# Editing a minibinder against a DUF2783 domain-containing protein

The surface covered by the binder was mostly helical: a spread of leucine, isoleucine and valine side chains, with a tyrosine, a tryptophan and a few polar groups among them. It belonged to a DUF2783 domain-containing protein from Pseudomonadota. Every structure and binding outcome described here comes from computational prediction, not measurement.

Target sequence: MTKKLHLTTNLTDCDDVYQMLIDMHFELTSEESQTANAKLILALANHIGDSALIQQAINIVRANTINWRSEMQSSE

Starting binder, 79 residues: MRKEFEKLLKELSEKHGLSEEQKRRIEGYYSLAEELAKESGDDSSISFFLRGMKRVKGESATIVLAVLAAIAAILVLAN

Computed backbone of the complex, before any changes:
Amino acid sequence: MTKKLHLTTNLTDCDDVYQMLIDMHFELTSEESQTANAKLILALANHIGDSALIQQAINIVRANTINWRSEMQSSE
Amino acid sequence: MRKEFEKLLKELSEKHGLSEEQKRRIEGYYSLAEELAKESGDDSSISFFLRGMKRVKGESATIVLAVLAAIAAILVLAN
């Protein structure tokens, strides 16, 4: 059909991926988990190895985050 | 799929006692998955995120938030 996300499609049974992420965060504090996620992002970005793709990803995430921040302000 | 997200978020919130800020973070991650689905023309990003929500229901609130954040990041890098 349309293209599917490589990671999600190739991992049709994604239970291993979810469990590996769960294990990575086991017994971490919130701050440690944020750092671990940042390190994971860098490792994955290094595997991709294409700064143009990384920039596109950054732009999408930043725009979405800023828009969602506006939504937080409206939730009284 | 939005209705399924809201049901799962409610279940997670009730089970783990999520604060309003924590719920908003999860909603933000879901919003990103929606944006990716819209741009790709299919809902696989949303489906992957929702499956993650189902998988983490038995975990602590810290793990739920951290894993859902990681899933959102993986979706961005995979698209």

At the start, binder helix 2 lay along target I60, N64 and W68. Helix 3 covered target Y18 and formed salt bridges to D15, while helix 4 met an aliphatic surface that included target L21, I22, I41 and L44. A script chose the edits, making each candidate from the best design so far, called the parent.

## D42S

The D42S variant's affinity for the target was estimated to be lower than the parent's. Binder D42 sat in a loop without lasting target contact, yet with serine there the complex could not be modelled reliably. The contacts do not explain this, though the aspartate may have helped shape the loop. The edit was dropped.

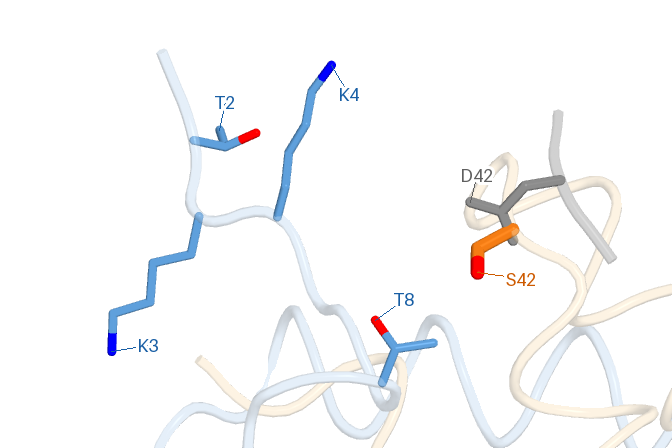
D42S near target T2, K3, K4 and T8, with the old side chain in gray, the new one in orange and target residues in blue. In every panel, a dashed line is a polar contact in that particular model; a bond that most other predictions lack is treated as absent in the text.

## A66P

With A66P, the parent's predicted affinity was retained. Binder A66, in helix 4, rested against target H25 and hydrogen-bonded through its backbone to N37. Proline kept both interactions and reached target S33, while binder V67 picked up target H25. Proline is often tolerated near the start of a helix, as it seemed to be here, but the added contacts brought no advantage and the parent stayed.

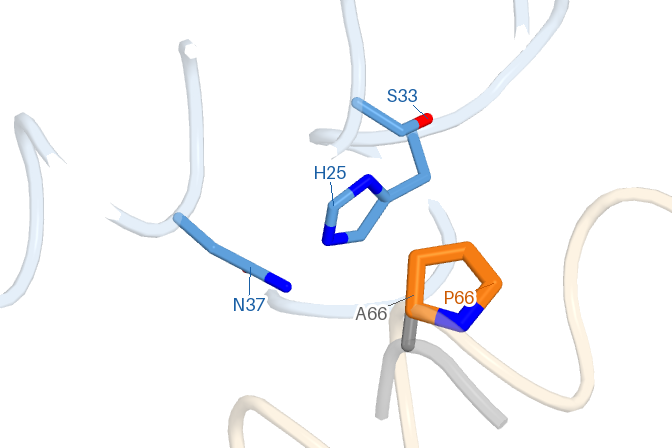
A66P with target H25, S33 and N37.

## S31T and I74T

Predicted affinity after S31T and I74T stood below the parent's. Binder S31 in helix 2 had hydrogen-bonded to target N64 and touched W68, while binder I74 in helix 4 had lain against target L7 and L21. The candidate had no dependable placement and was discarded. Threonine adds a branch at 31 and puts a hydroxyl among leucines at 74, and either could have been responsible.

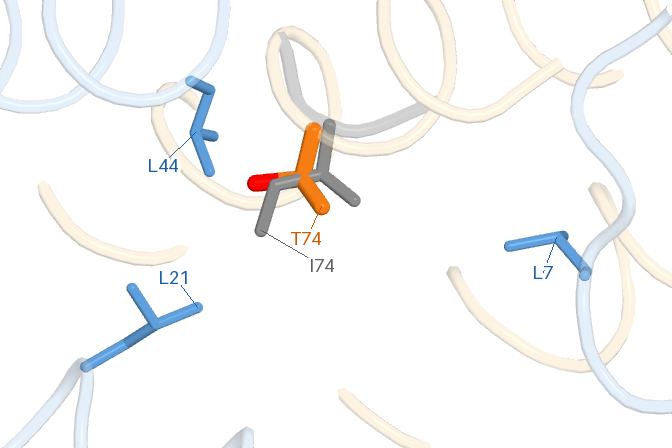
I74T with target L7, L21 and L44.

## R51V and G52E

Versus the parent, the candidate with R51V and G52E was predicted to bind worse. In helix 3, binder R51 had formed a salt bridge with target D15 and leaned on Y18, which binder G52 just grazed. No convincing complex emerged, and neither edit was kept. Valine cannot make that salt bridge, and glutamate adds bulk and negative charge nearby, but their effects were not separated.

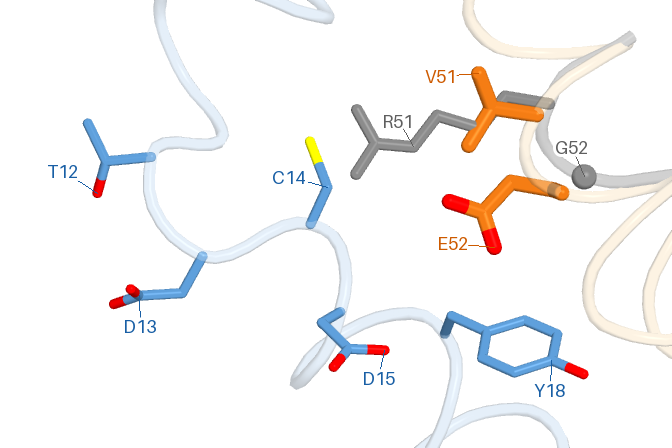
R51V and G52E with target T12, D13, C14, D15 and Y18.

## V56A

The V56A variant was predicted to engage the target about as strongly as the parent did. Binder V56 in helix 3 had pressed against target I22, which alanine scarcely reached, and binder F48 lost its contact with target C14. Valine's full bulk therefore seemed dispensable, but with nothing gained the parent remained.

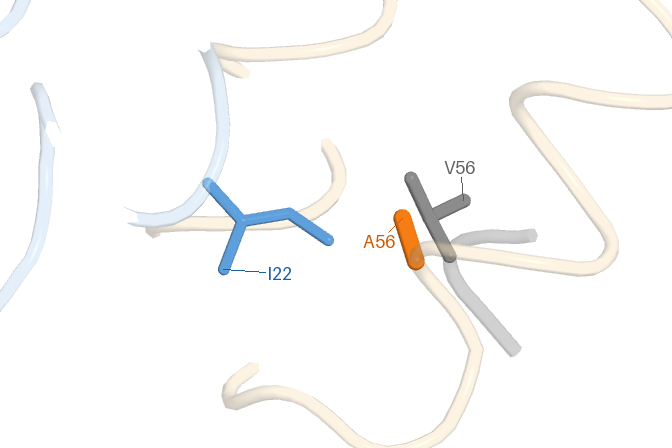
V56A with target I22.

## A73R

The A73R variant's affinity was estimated to be lower than the parent's. Binder A73 in helix 4 had set its methyl group against target I41, and the arginine variant could not be positioned with confidence. A long, charged side chain probably did not fit this close hydrophobic contact, and alanine stayed.

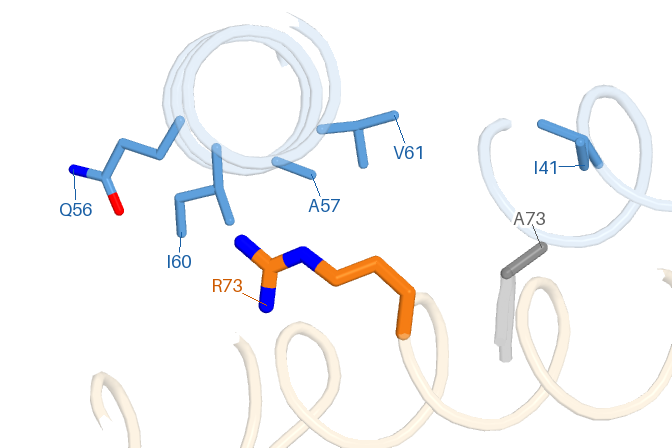
A73R laid onto the earlier design's pose, with target I41, Q56, A57, I60 and V61.

## E35T and V56T

With E35T and V56T, predicted affinity improved over the parent. Binder T35 in helix 2 preserved the hydrogen bond to target N64, and binder T56, similar in shape to valine, still met target I22. Elsewhere, binder S44 replaced F48 against target T8, and binder L75 gained target L7. The benefit may have come from a small reseating of the interface, though neither edit can be credited alone. This candidate became the parent.

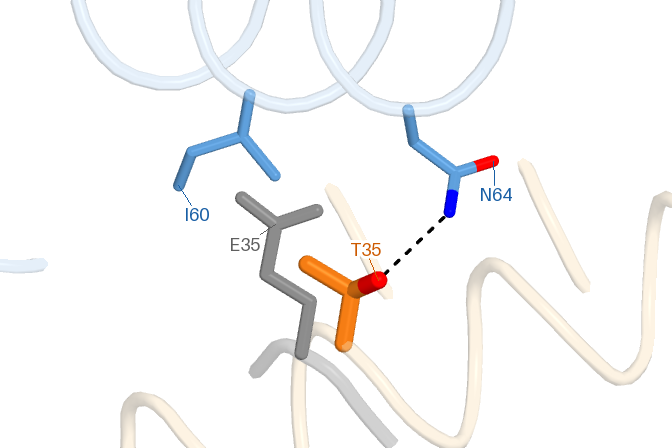
E35T with target I60 and N64.

## E59Q

Computed affinity after E59Q stood about level with the parent's. Binder E59, in the loop before helix 4, lay against target I22, and glutamine did the same, although binder S44 lost target T8. The two side chains have similar reach, suggesting that this contact did not need the charge. The edit was not carried forward.

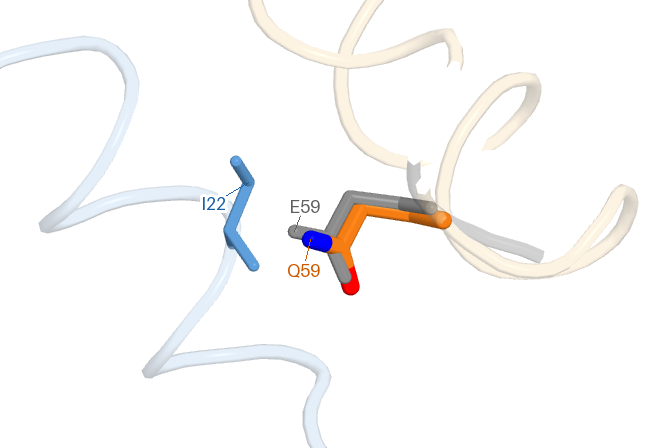
E59Q with target I22.

## V67A

Versus the parent, V67A was predicted to bind far worse. Binder V67 in helix 4 had nestled against target L21 and I22, and with alanine no credible bound arrangement was found. Removing two methyl groups probably left a gap in the hydrophobic heart of the interface. Valine was kept.

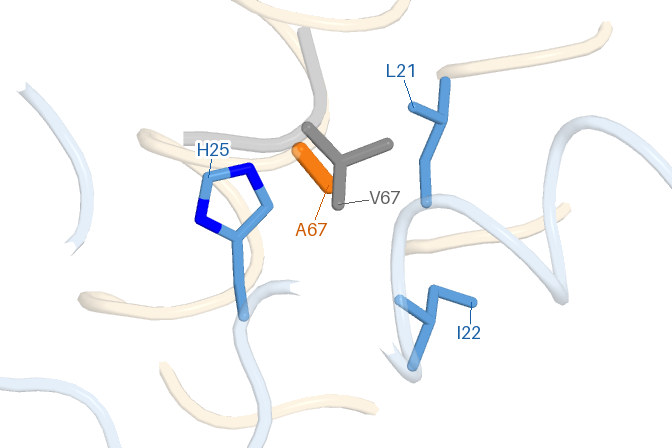
V67A laid onto the earlier design's pose, with target L21, I22 and H25.

## S45K

The S45K variant was predicted to engage the target more strongly than the parent did. Binder S45 in helix 3 had only brushed target L7, and lysine found no consistent partner. Binder E39 gained target I60, while binder S44 lost target T8. These contacts offer no clear explanation, although lysine might have favored the helix or offset nearby acidic residues. The edit was carried forward.

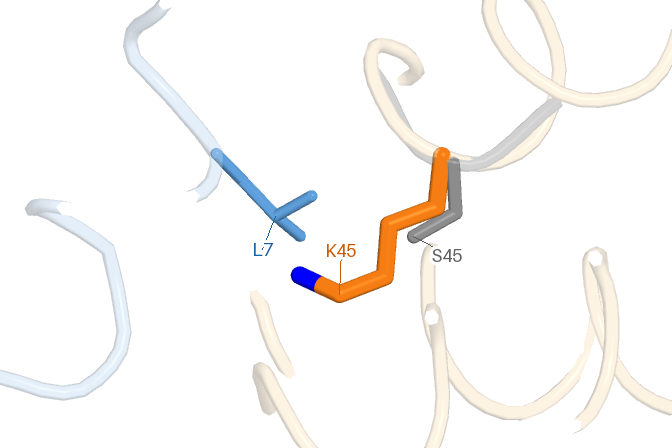
S45K with target L7.

## G28D

The G28D variant's affinity was estimated to be lower than the parent's. Binder G28 in helix 2 had skimmed target N64 and W68, and aspartate made fuller contact with the tryptophan. That contact may have cost more than it returned, since a carboxylate pressed against an aromatic ring gives up water without gaining a countercharge. Glycine stayed.

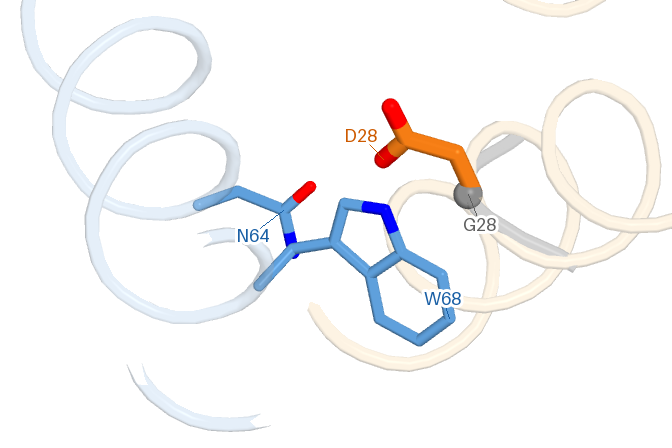
G28D with target N64 and W68.

## E59D

With E59D, predicted affinity diminished sharply versus the parent. Binder E59 had rested on target I22, whereas the aspartate variant gave no trustworthy complex and was dropped. Glutamine had kept the length without the charge and was tolerated, while aspartate kept the charge but lost a methylene. Reach thus seemed to be what mattered.

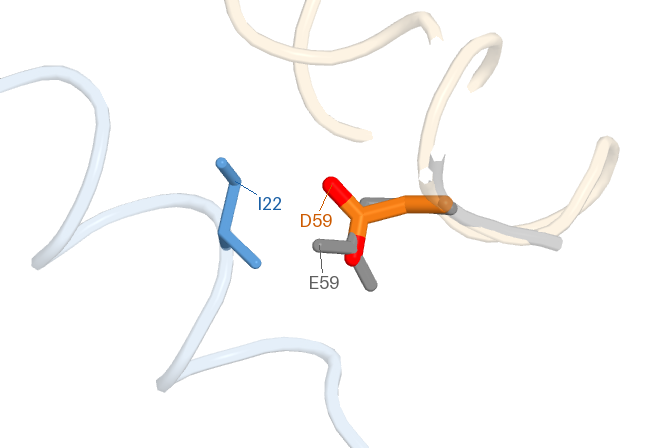
E59D with target I22.

## I74H and N79H

Predicted affinity after I74H and N79H stood far below the parent's. Binder I74 had contacted target L21, and the binder's terminal N79 had lightly touched target I60. The candidate's placement was unresolved, and it was discarded. Both polar replacements of I74 had now accompanied predicted losses, hinting that the site needs an aliphatic side chain, but neither was tested alone.

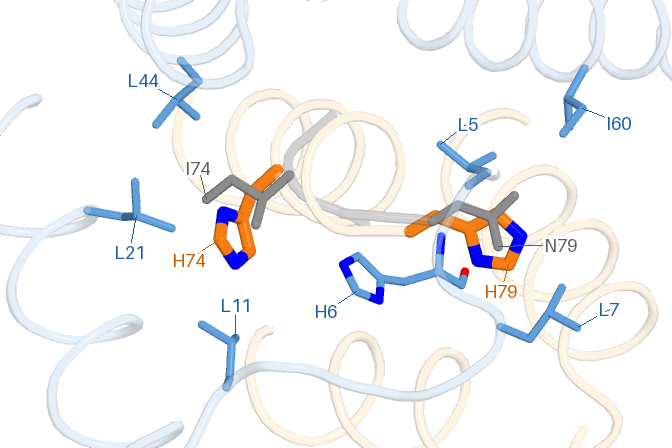
N79H and I74H with target L5, H6, L7, L11, L21, L44 and I60.

## S40E, A66G and I71T

Versus the parent, the candidate with S40E, A66G and I71T was predicted to bind better. Binder position 40 in helix 2 had no persistent target contact before or after. In helix 4, G66 exchanged alanine's packing against target H25 for a backbone hydrogen bond and kept the one to N37, while binder T71 still met target Y18.

Elsewhere, binder F48 gained target L7, binder R51 gained target C14, and binder R55 recovered a hydrogen bond to target Q19, though binder E39 lost target I60. Smaller side chains may have let helix 4 settle closer, but no edit was isolated. All three passed into the new parent.

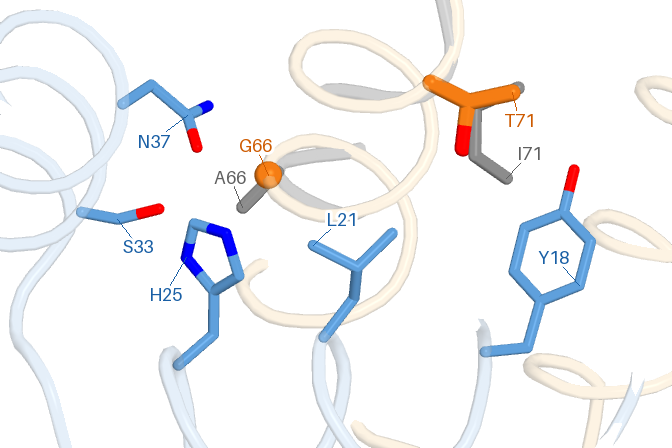
A66G and I71T with target Y18, L21, H25, S33 and N37.

## E39K

The E39K variant was modelled as engaging the target more strongly than the parent did. Binder E39 in helix 2 had hardly reached target I60, whereas lysine lay against it, and binder N79 lost target K4. Lysine's longer hydrocarbon stem plausibly suited the isoleucine, and the charge reversal may also have helped. The edit was kept.

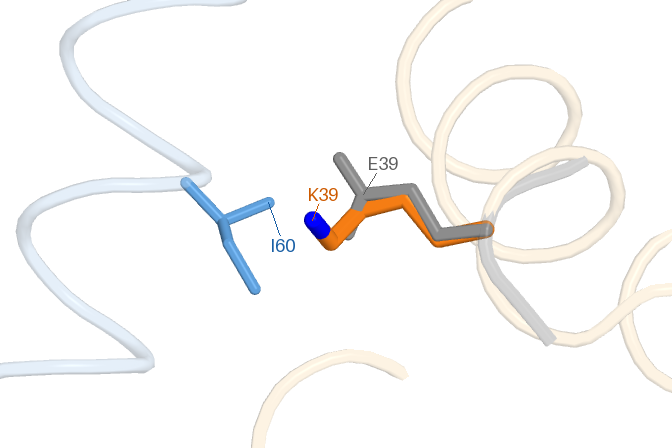
E39K with target I60.

## V76A

The V76A variant's affinity was estimated to be higher than the parent's. Binder V76 in helix 4 had sat firmly against target A57 and V61, which alanine only grazed, and binder A78 lost target L7. Lost contacts do not themselves explain a gain, but valine may have crowded the site, and alanine is the better helix former. This candidate became the parent.

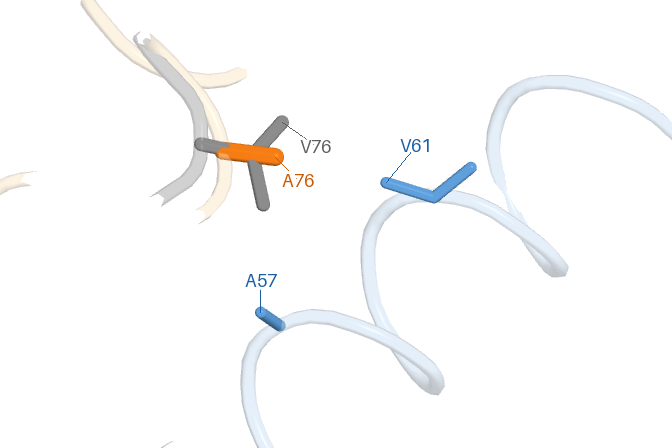
V76A with target A57 and V61.

## L77T

With L77T, predicted affinity fell far below the parent's. Binder L77, at the end of helix 4, had spanned target L44 and I48. Threonine reached only I48, and the backbone hydrogen bond between binder N79 and target L5 disappeared. The shorter, more polar side chain probably underfilled the site and loosened the binder's tail. Leucine stayed.

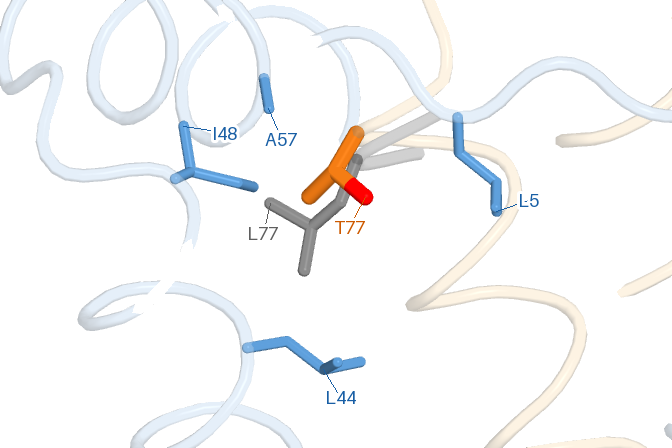
L77T with target L5, L44, I48 and A57.

## The design with E35T, E39K, S40E, S45K, V56T, A66G, I71T and V76A

The best design was the candidate that added V76A. It was predicted to bind far better than the starting binder, and its interface was modelled with confidence.

Final sequence: MRKEFEKLLKELSEKHGLSEEQKRRIEGYYSLAETLAKKEGDDSKISFFLRGMKRTKGESATIVLGVLAATAAILALAN

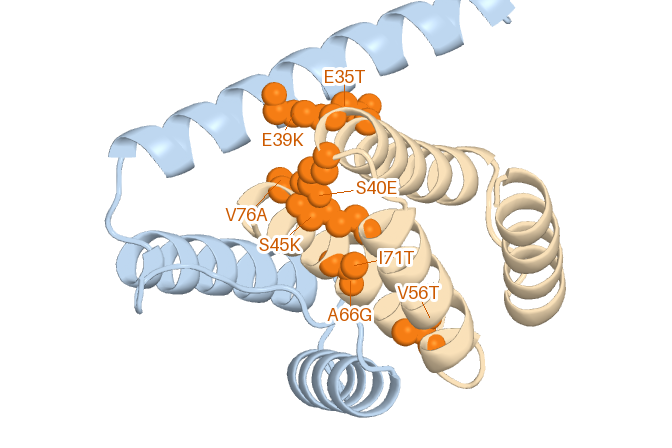
The whole final complex, with the target in pale blue, the binder in pale orange and side chains that differ from the start as orange spheres.

The predictions favored a binder anchored by helix 4, with aliphatic bulk at V67 against target Y18, L21, I22 and H25, at L77 against target L44 and I48, and probably at I74 against target L21. Around these anchors they favored small residues: alanine at binder 73 and 76, and glycine over aspartate at 28. Binder 66 accepted alanine, proline or glycine, each keeping the backbone bond to target N37.

Beyond that core, the predictions favored the reach of glutamate or glutamine at binder 59 beside target I22, and lysine at binder 39 and 45, while 56 was permissive. The best model also kept hydrogen bonds from binder S31 and T35 to target N64, and salt bridges from binder R51 and R55 to target D15, although no single edit tested these. The changes to avoid, by these predictions, were shortening binder 59, 67 or 77 and placing charged side chains at the close approaches of 28 and 73.